The target is a bacterial YdhG-like domain-containing protein.

Target sequence: MADAKTKPTAASVDEYLASRATAQQLVDCHAIMAICARVTGHPPVMWGPSIVGFGSYSYRYDSGHSGTSCLTGLAVRGKELVVYLMVEDPAQMELLTRLGKHRRTAACLYLKRLADVDTAVLEQLIAASVADLQRRYPGATPA

Starting minibinder sequence: MIDFQDDIDYYRESIAEIAKEDPSLAEELKKKLEELLKAIKSGNSKQAYQIFKQMDMQIHSYFDQ

In silico complex, binder last:
Amino acid sequence: MADAKTKPTAASVDEYLASRATAQQLVDCHAIMAICARVTGHPPVMWGPSIVGFGSYSYRYDSGHSGTSCLTGLAVRGKELVVYLMVEDPAQMELLTRLGKHRRTAACLYLKRLADVDTAVLEQLIAASVADLQRRYPGATPA
Amino acid sequence: MIDFQDDIDYYRESIAEIAKEDPSLAEELKKKLEELLKAIKSGNSKQAYQIFKQMDMQIHSYFDQ
Repeated sequence: MADAKTKPTAASVDEYLASRATAQQLVDCHAIMAICARVTGHPPVMWGPSIVGFGSYSYRYDSGHSGTSCLTGLAVRGKELVVYLMVEDPAQMELLTRLGKHRRTAACLYLKRLADVDTAVLEQLIAASVADLQRRYPGATPA
Repeated sequence: MIDFQDDIDYYRESIAEIAKEDPSLAEELKKKLEELLKAIKSGNSKQAYQIFKQMDMQIHSYFDQ
């Protein structure tokens, strides 16, 4: 239960975005935030100093460690935008093939600009990830 | 599943950098990395995802400060 840098805060989302985003990234961030808000039914909240998160759920590892996380979220990392989402099912993998220009890691989708991707596909990916987390963690805040 | 080796290499490098200034955080991240490797080996992909997410958020927040 010890990740203070990854917990919700009262810090301003607008100030965070203004301090990190270019003009183009700011437009893209607001479009992604609208998707995340629509999918989760929750407003943006800062999680730590640099993550804009939506909704929340509690988790517990097999080791007994527990904590909270946002259902989805975004960050500005230099010239890239990060979207936090899980992709595991074959249907989700198929959606990635139709998304457009991106790269990803285990927990993150990286985009240079929203114009490079199909936003309807992005919304489906975010929705699928949120739905998986809500099924896995039934105490998560529903939409 | 995704080939996690590039992610793991990035985390090891990041932990080494963090250890120069914040050994307590670096030790916490080393423990998470051990749990991550166990989750991957056991096929616990949901727990592996959660650990990846938490480590990414912690490392990003550290370097963004």

Every structure and outcome here was computed, not measured in an assay.

## Design 1: E35Q

E35Q, in the binder's second helix, was predicted to weaken binding. E35 had only grazed target S63, and the neutral glutamine made similarly faint contact with target Y61 and S63. Elsewhere, hydrogen bonds were both gained and lost and some packing disappeared, with no single clear cause for the result. The starting sequence remained the incumbent.

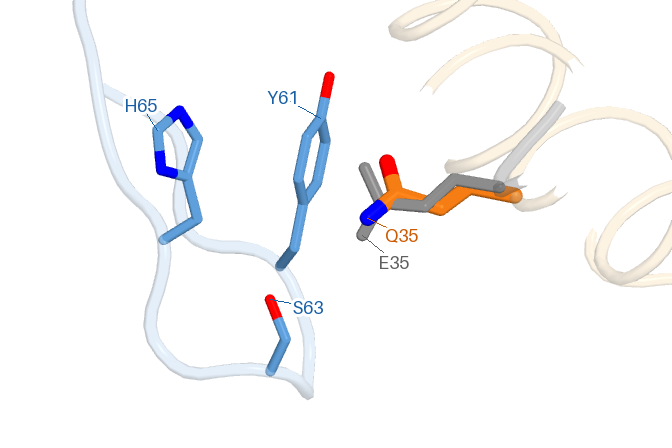
E35Q is shown with the old side chain in gray, the new one in orange, and target Y61, S63 and H65 in blue. Throughout, dashed lines are the polar contacts of just the one model drawn; the description keeps to bonds found in a majority of the models.

## Design 2: S61E

The third-helix change S61E was computed to be unfavorable. Both side chains rested against target P49, but binder D56 lost its salt bridge to target R77 and its contacts with target Y84. The longer, charged glutamate may have disturbed the neighboring polar contacts.

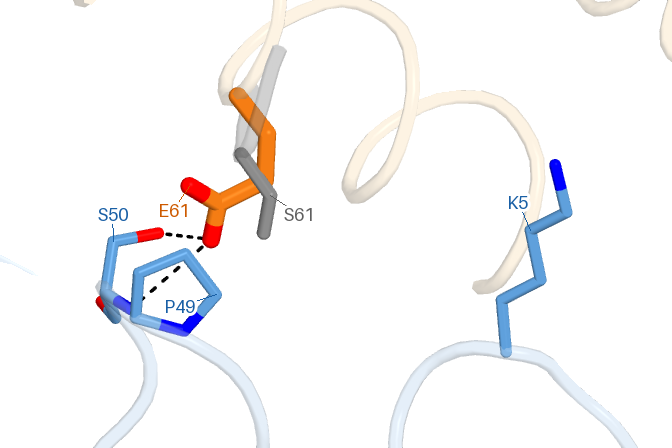
S61E beside target K5, P49 and S50.

## Design 3: S61G

At the same position, S61G was predicted to be neutral and was not kept. Glycine gave up the packing against target P49, only brushing it and target K5 and S50. The serine's contact therefore seemed to contribute little.

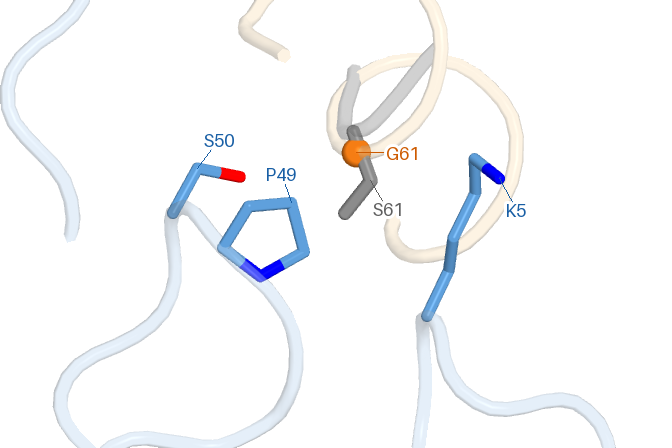
S61G beside target K5, P49 and S50.

## Design 4: E28I

With E28I in the second helix, the modelled interaction got weaker. E28 had sat near the like charge of target D3, whereas isoleucine found no lasting partner, and binder D56 stopped packing against target Y84. Removing a repulsion might seem helpful, so the local contacts did not explain this result.

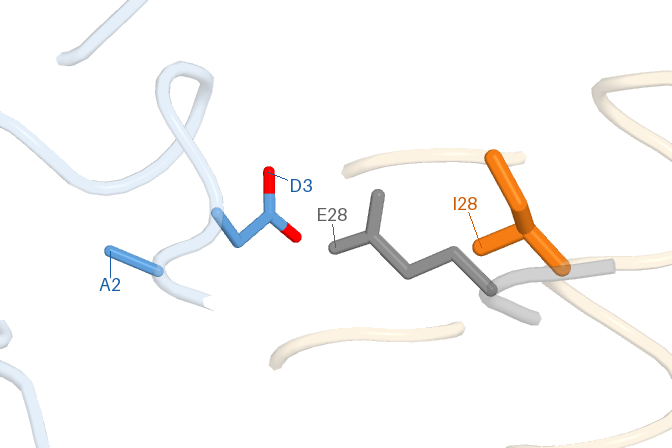
E28I with target A2 and D3.

## Design 5: Q58D

Q58D, in the third helix, was predicted to strengthen binding and was carried forward. Glutamine had scarcely reached target T6. Aspartate packed against target K5 and hydrogen-bonded to the backbone of both residues and to the threonine's side chain. Binder L25 also met target K5, although binder K53 lost its hydrogen bond to target S69. A short carboxylate readily accepts hydrogen bonds from backbone amides and hydroxyls, which probably helped secure this target loop.

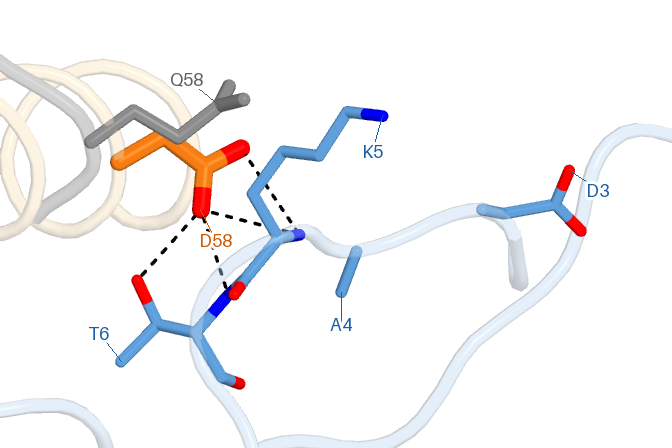
Q58D with target D3, A4, K5 and T6.

## Design 6: D7E

Predicted binding was stronger after D7E in the first helix, making D7E/Q58D the incumbent. Like aspartate, glutamate lay against target T105 and hydrogen-bonded to the backbone of target A106. The gains were elsewhere: binder I2, F4 and K53 picked up packing with target M93, T105 and M86, respectively. The extra methylene may have preserved the hydrogen bond while letting the binder settle more comfortably.

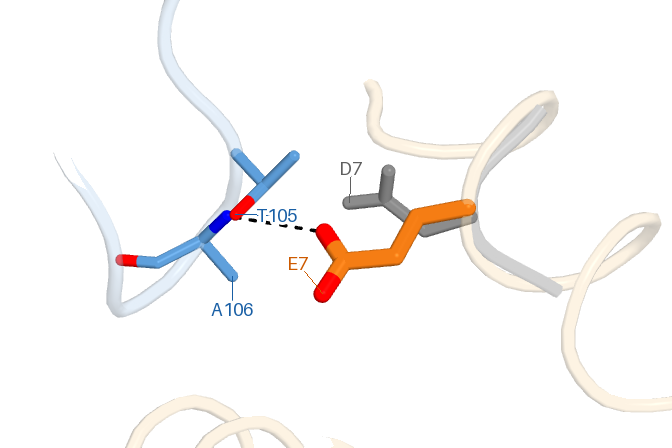
D7E next to target T105 and A106.

## Design 7: F4V

F4V, also in the first helix, left predicted binding about the same, and the incumbent stayed. Valine lost the ring's contacts with target T105 and A106, while binder I2 shifted from target M93 to R104 and T105. Either the ring mattered little or its neighbor compensated.

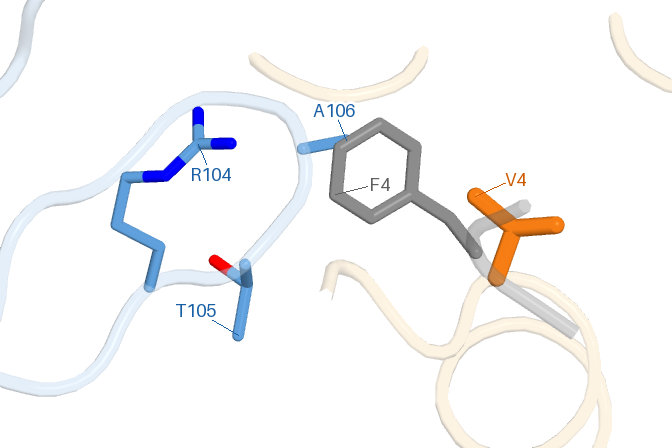
F4V near target R104, T105 and A106.

## Design 8: M57P

M57P, within the third helix, was predicted to be strongly deleterious. Methionine had packed against target T6, I51 and Y84, with its backbone hydrogen-bonded to that threonine. The variant could not be placed reliably, so its contacts were unknown. Proline lacks the amide hydrogen that a helix needs and probably distorted this stretch.

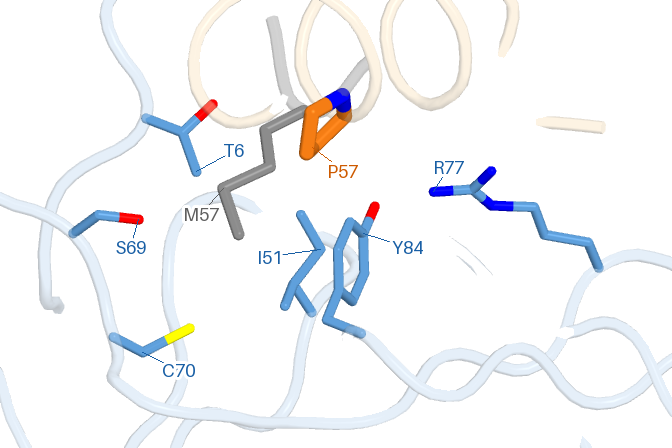
M57P laid onto the earlier design's pose, with target residues including T6, I51 and Y84.

## Design 9: I2K

In the binder's N-terminal loop, I2K was computed to be unfavorable. Isoleucine's packing against target M93 gave way to a positive charge near target R104, and binder K46 lost a salt bridge to target E88. Charge repulsion and the loss of a nonpolar contact were both plausible causes.

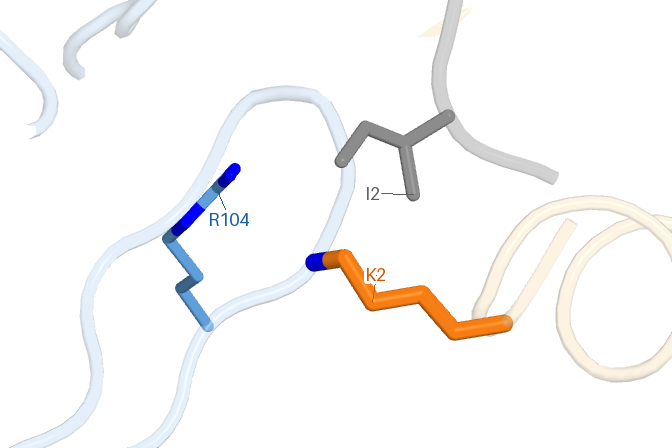
I2K near target R104, with the old binder laid onto the new pose.

## Design 10: E7L

The modelled interaction got much weaker with E7L. Leucine still lay against target T105, but its side chain could not hydrogen-bond to the backbone of target A106, and binder I2 and F4 lost packing as well. Both acidic residues had made that bond, suggesting that it anchored the start of the first helix.

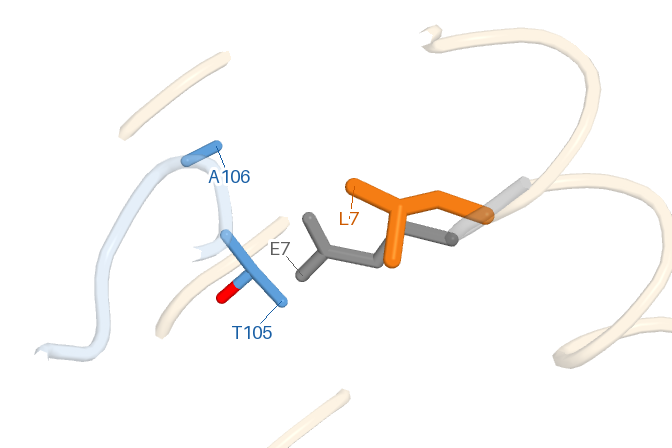
E7L next to target T105 and A106.

## Design 11: E28Q

E28Q was predicted to be neutral and was not adopted. Glutamate had skimmed target A2 and D3, and glutamine skimmed only the latter. The salt bridge from binder K46 to target E88 also disappeared. Since removing the charge made little difference here, the earlier cost of isoleucine may have come from its branched, nonpolar side chain.

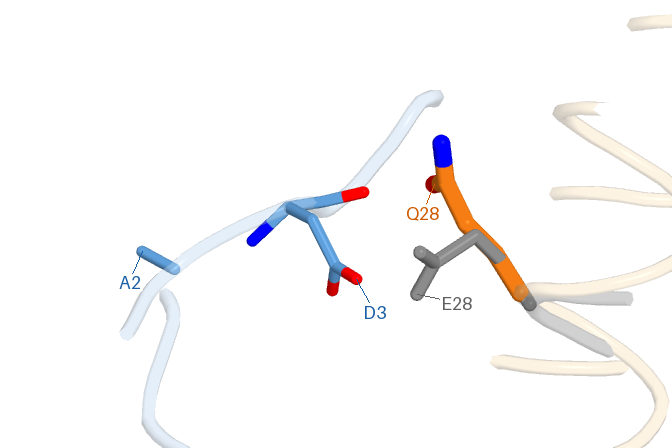
E28Q with target A2 and D3.

## Design 12: Y49F

Predicted binding was essentially unchanged by Y49F in the third helix, so the incumbent kept tyrosine. Phenylalanine preserved the packing against target M86, E88 and A106 but lost the hydrogen bond to the backbone of target V87. Binder K46 again lost its salt bridge. With the ring in place, the hydroxyl appeared dispensable.

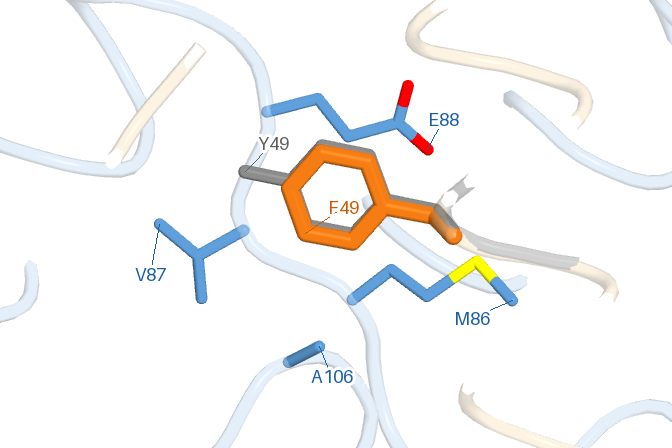
Y49F among target M86, V87, E88 and A106.

## Design 13: M57L

M57L was predicted to be beneficial and joined D7E/Q58D in the incumbent. Leucine retained methionine's contacts with target T6, I51 and Y84. Nearby, binder H60 gained packing and a hydrogen bond with target Y84, while binder D56 traded its polar bonds to target R77 and Y84 for packing against target C108. Leucine suits helices and is less flexible than methionine, so it may have filled this largely nonpolar site more readily.

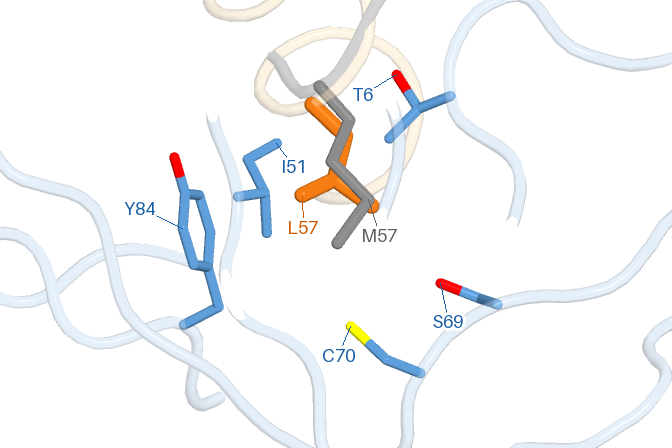
M57L among target T6, I51, S69, C70 and Y84.

## Design 14: M1D

At the binder's N-terminus, M1D was computed to be highly unfavorable. Methionine had made no consistent contact with the target, and the variant yielded no trustworthy arrangement of the complex. The contacts offered no explanation.

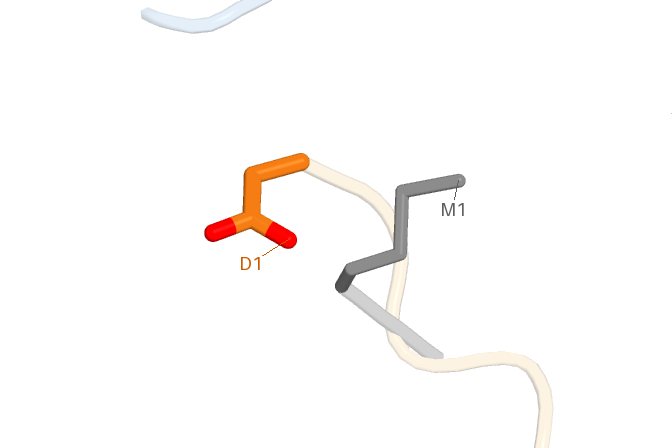
M1D, with no target residue close enough to be drawn.

## Design 15: D56Y

The third-helix change D56Y was predicted to weaken binding greatly. Tyrosine kept the contact with target C108 and added packing and a hydrogen bond with target T105. Binder D58 gained a backbone hydrogen bond to target T6 but stopped packing against target K5. The contacts did not account for so large a drop, though the added bulk or the missing negative charge near target R77 may have contributed.

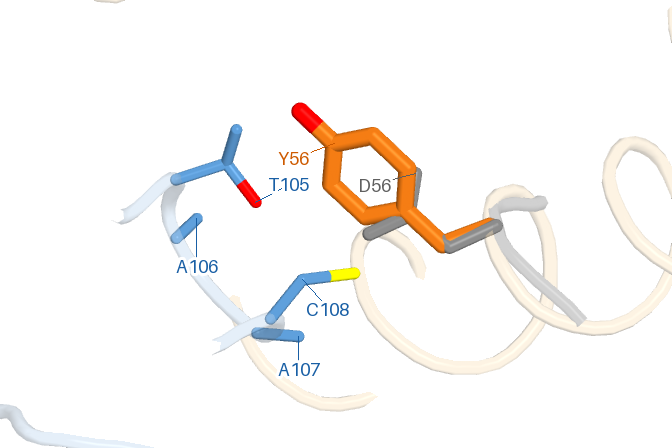
D56Y with target T105, A106, A107 and C108.

## Design 16: I2Q

Predicted binding was far weaker with I2Q. In this incumbent, isoleucine rested against target R104 and T105, whereas glutamine made no stable contact. Packing against target Y84 also passed from binder H60 to D56. Because a neutral polar residue fared poorly too, lost hydrophobic contact explained the two changes at this position better than repulsion alone.

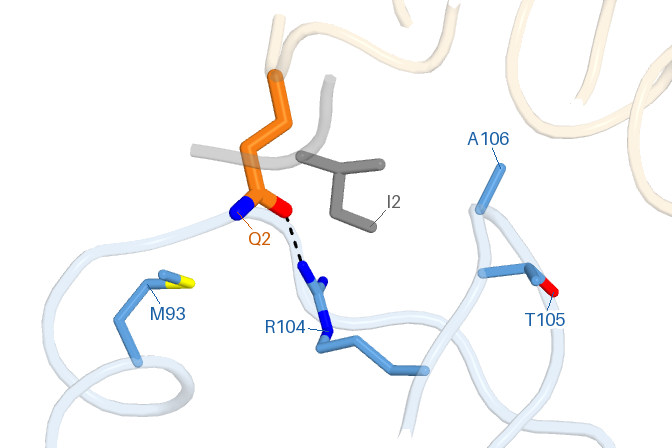
I2Q near target M93, R104, T105 and A106.

## Design 17: K53L

K53L, in the third helix, was predicted to be severely deleterious. Lysine had hydrogen-bonded to target Y57 and the backbone of target C70 while packing against target M86 and A107. The variant's placement was too uncertain to interpret. Leucine offers nonpolar surface but lacks lysine's reach and amino group, which this site probably needed.

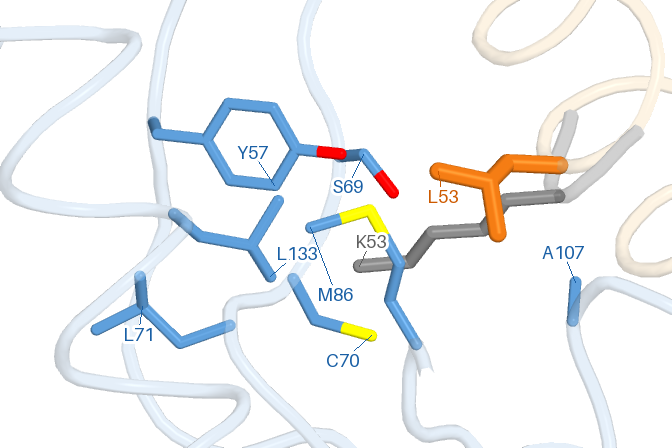
K53L with target residues including Y57, C70, M86 and A107.

## Design 18: I51V

The modelled interaction got much weaker with I51V in the binder's third helix. Valine, one carbon smaller, still met target Y61. Farther along, binder H60 lost its contacts with target Y84 and binder D58 its packing against target K5, while binder D56 regained its bonds to target R77 and Y84. A looser fit against the tyrosine may have shifted the helix, though the size of the effect remained unexplained.

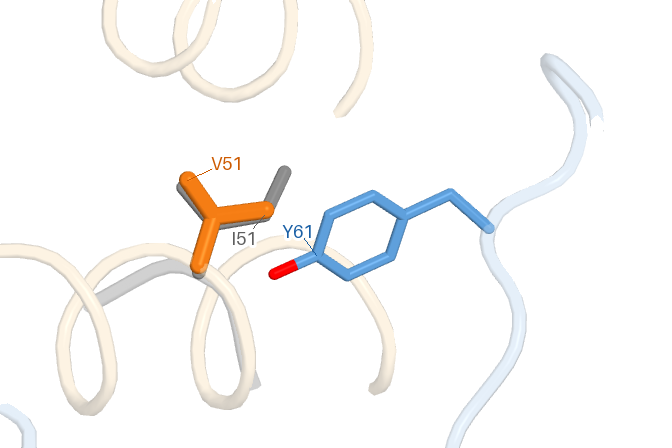
Binder change I51V against target Y61.

## What the predictions favored

The best design was D7E/M57L/Q58D, with a confidently modelled interface and far stronger predicted binding than the start.

Final sequence: MIDFQDEIDYYRESIAEIAKEDPSLAEELKKKLEELLKAIKSGNSKQAYQIFKQMDLDIHSYFDQ

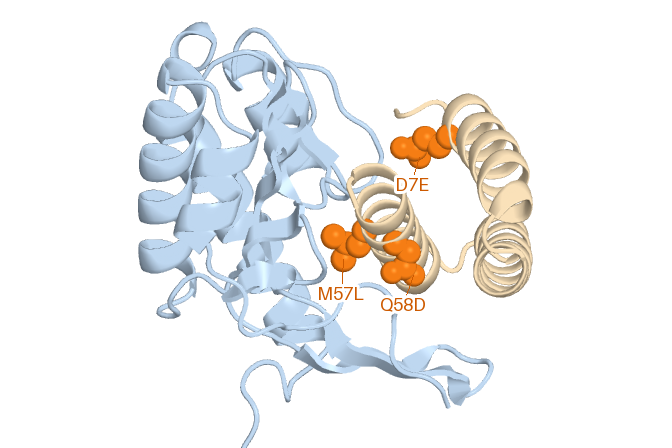
The final complex, with the target in pale blue, the binder in pale orange and the side chains of D7E/M57L/Q58D as orange spheres.

The binder's third helix carried most of the interface. There, the predictions favored isoleucine at position 51 against target Y61, lysine at 53 reaching target Y57 and C70, leucine at 57 against target I51 and Y84, and aspartate at 58 bonding to target K5 and T6. Either tyrosine or phenylalanine served at binder position 49. Binder Q47, Q50, Q54, H60 and D64 added polar contacts but were never varied. Near the binder's N-terminus, the predictions favored hydrophobic isoleucine at position 2 and an acidic residue at 7, preferably glutamate, bonding to the backbone of target A106.

They disfavored polar replacements at binder position 2, leucine at 7 or 53, the smaller valine at 51, bulky tyrosine at 56 and proline at 57. M1D, E28I, E35Q and S61E were also computed to be unfavorable, so even positions with little or no target contact could not be assumed free to change.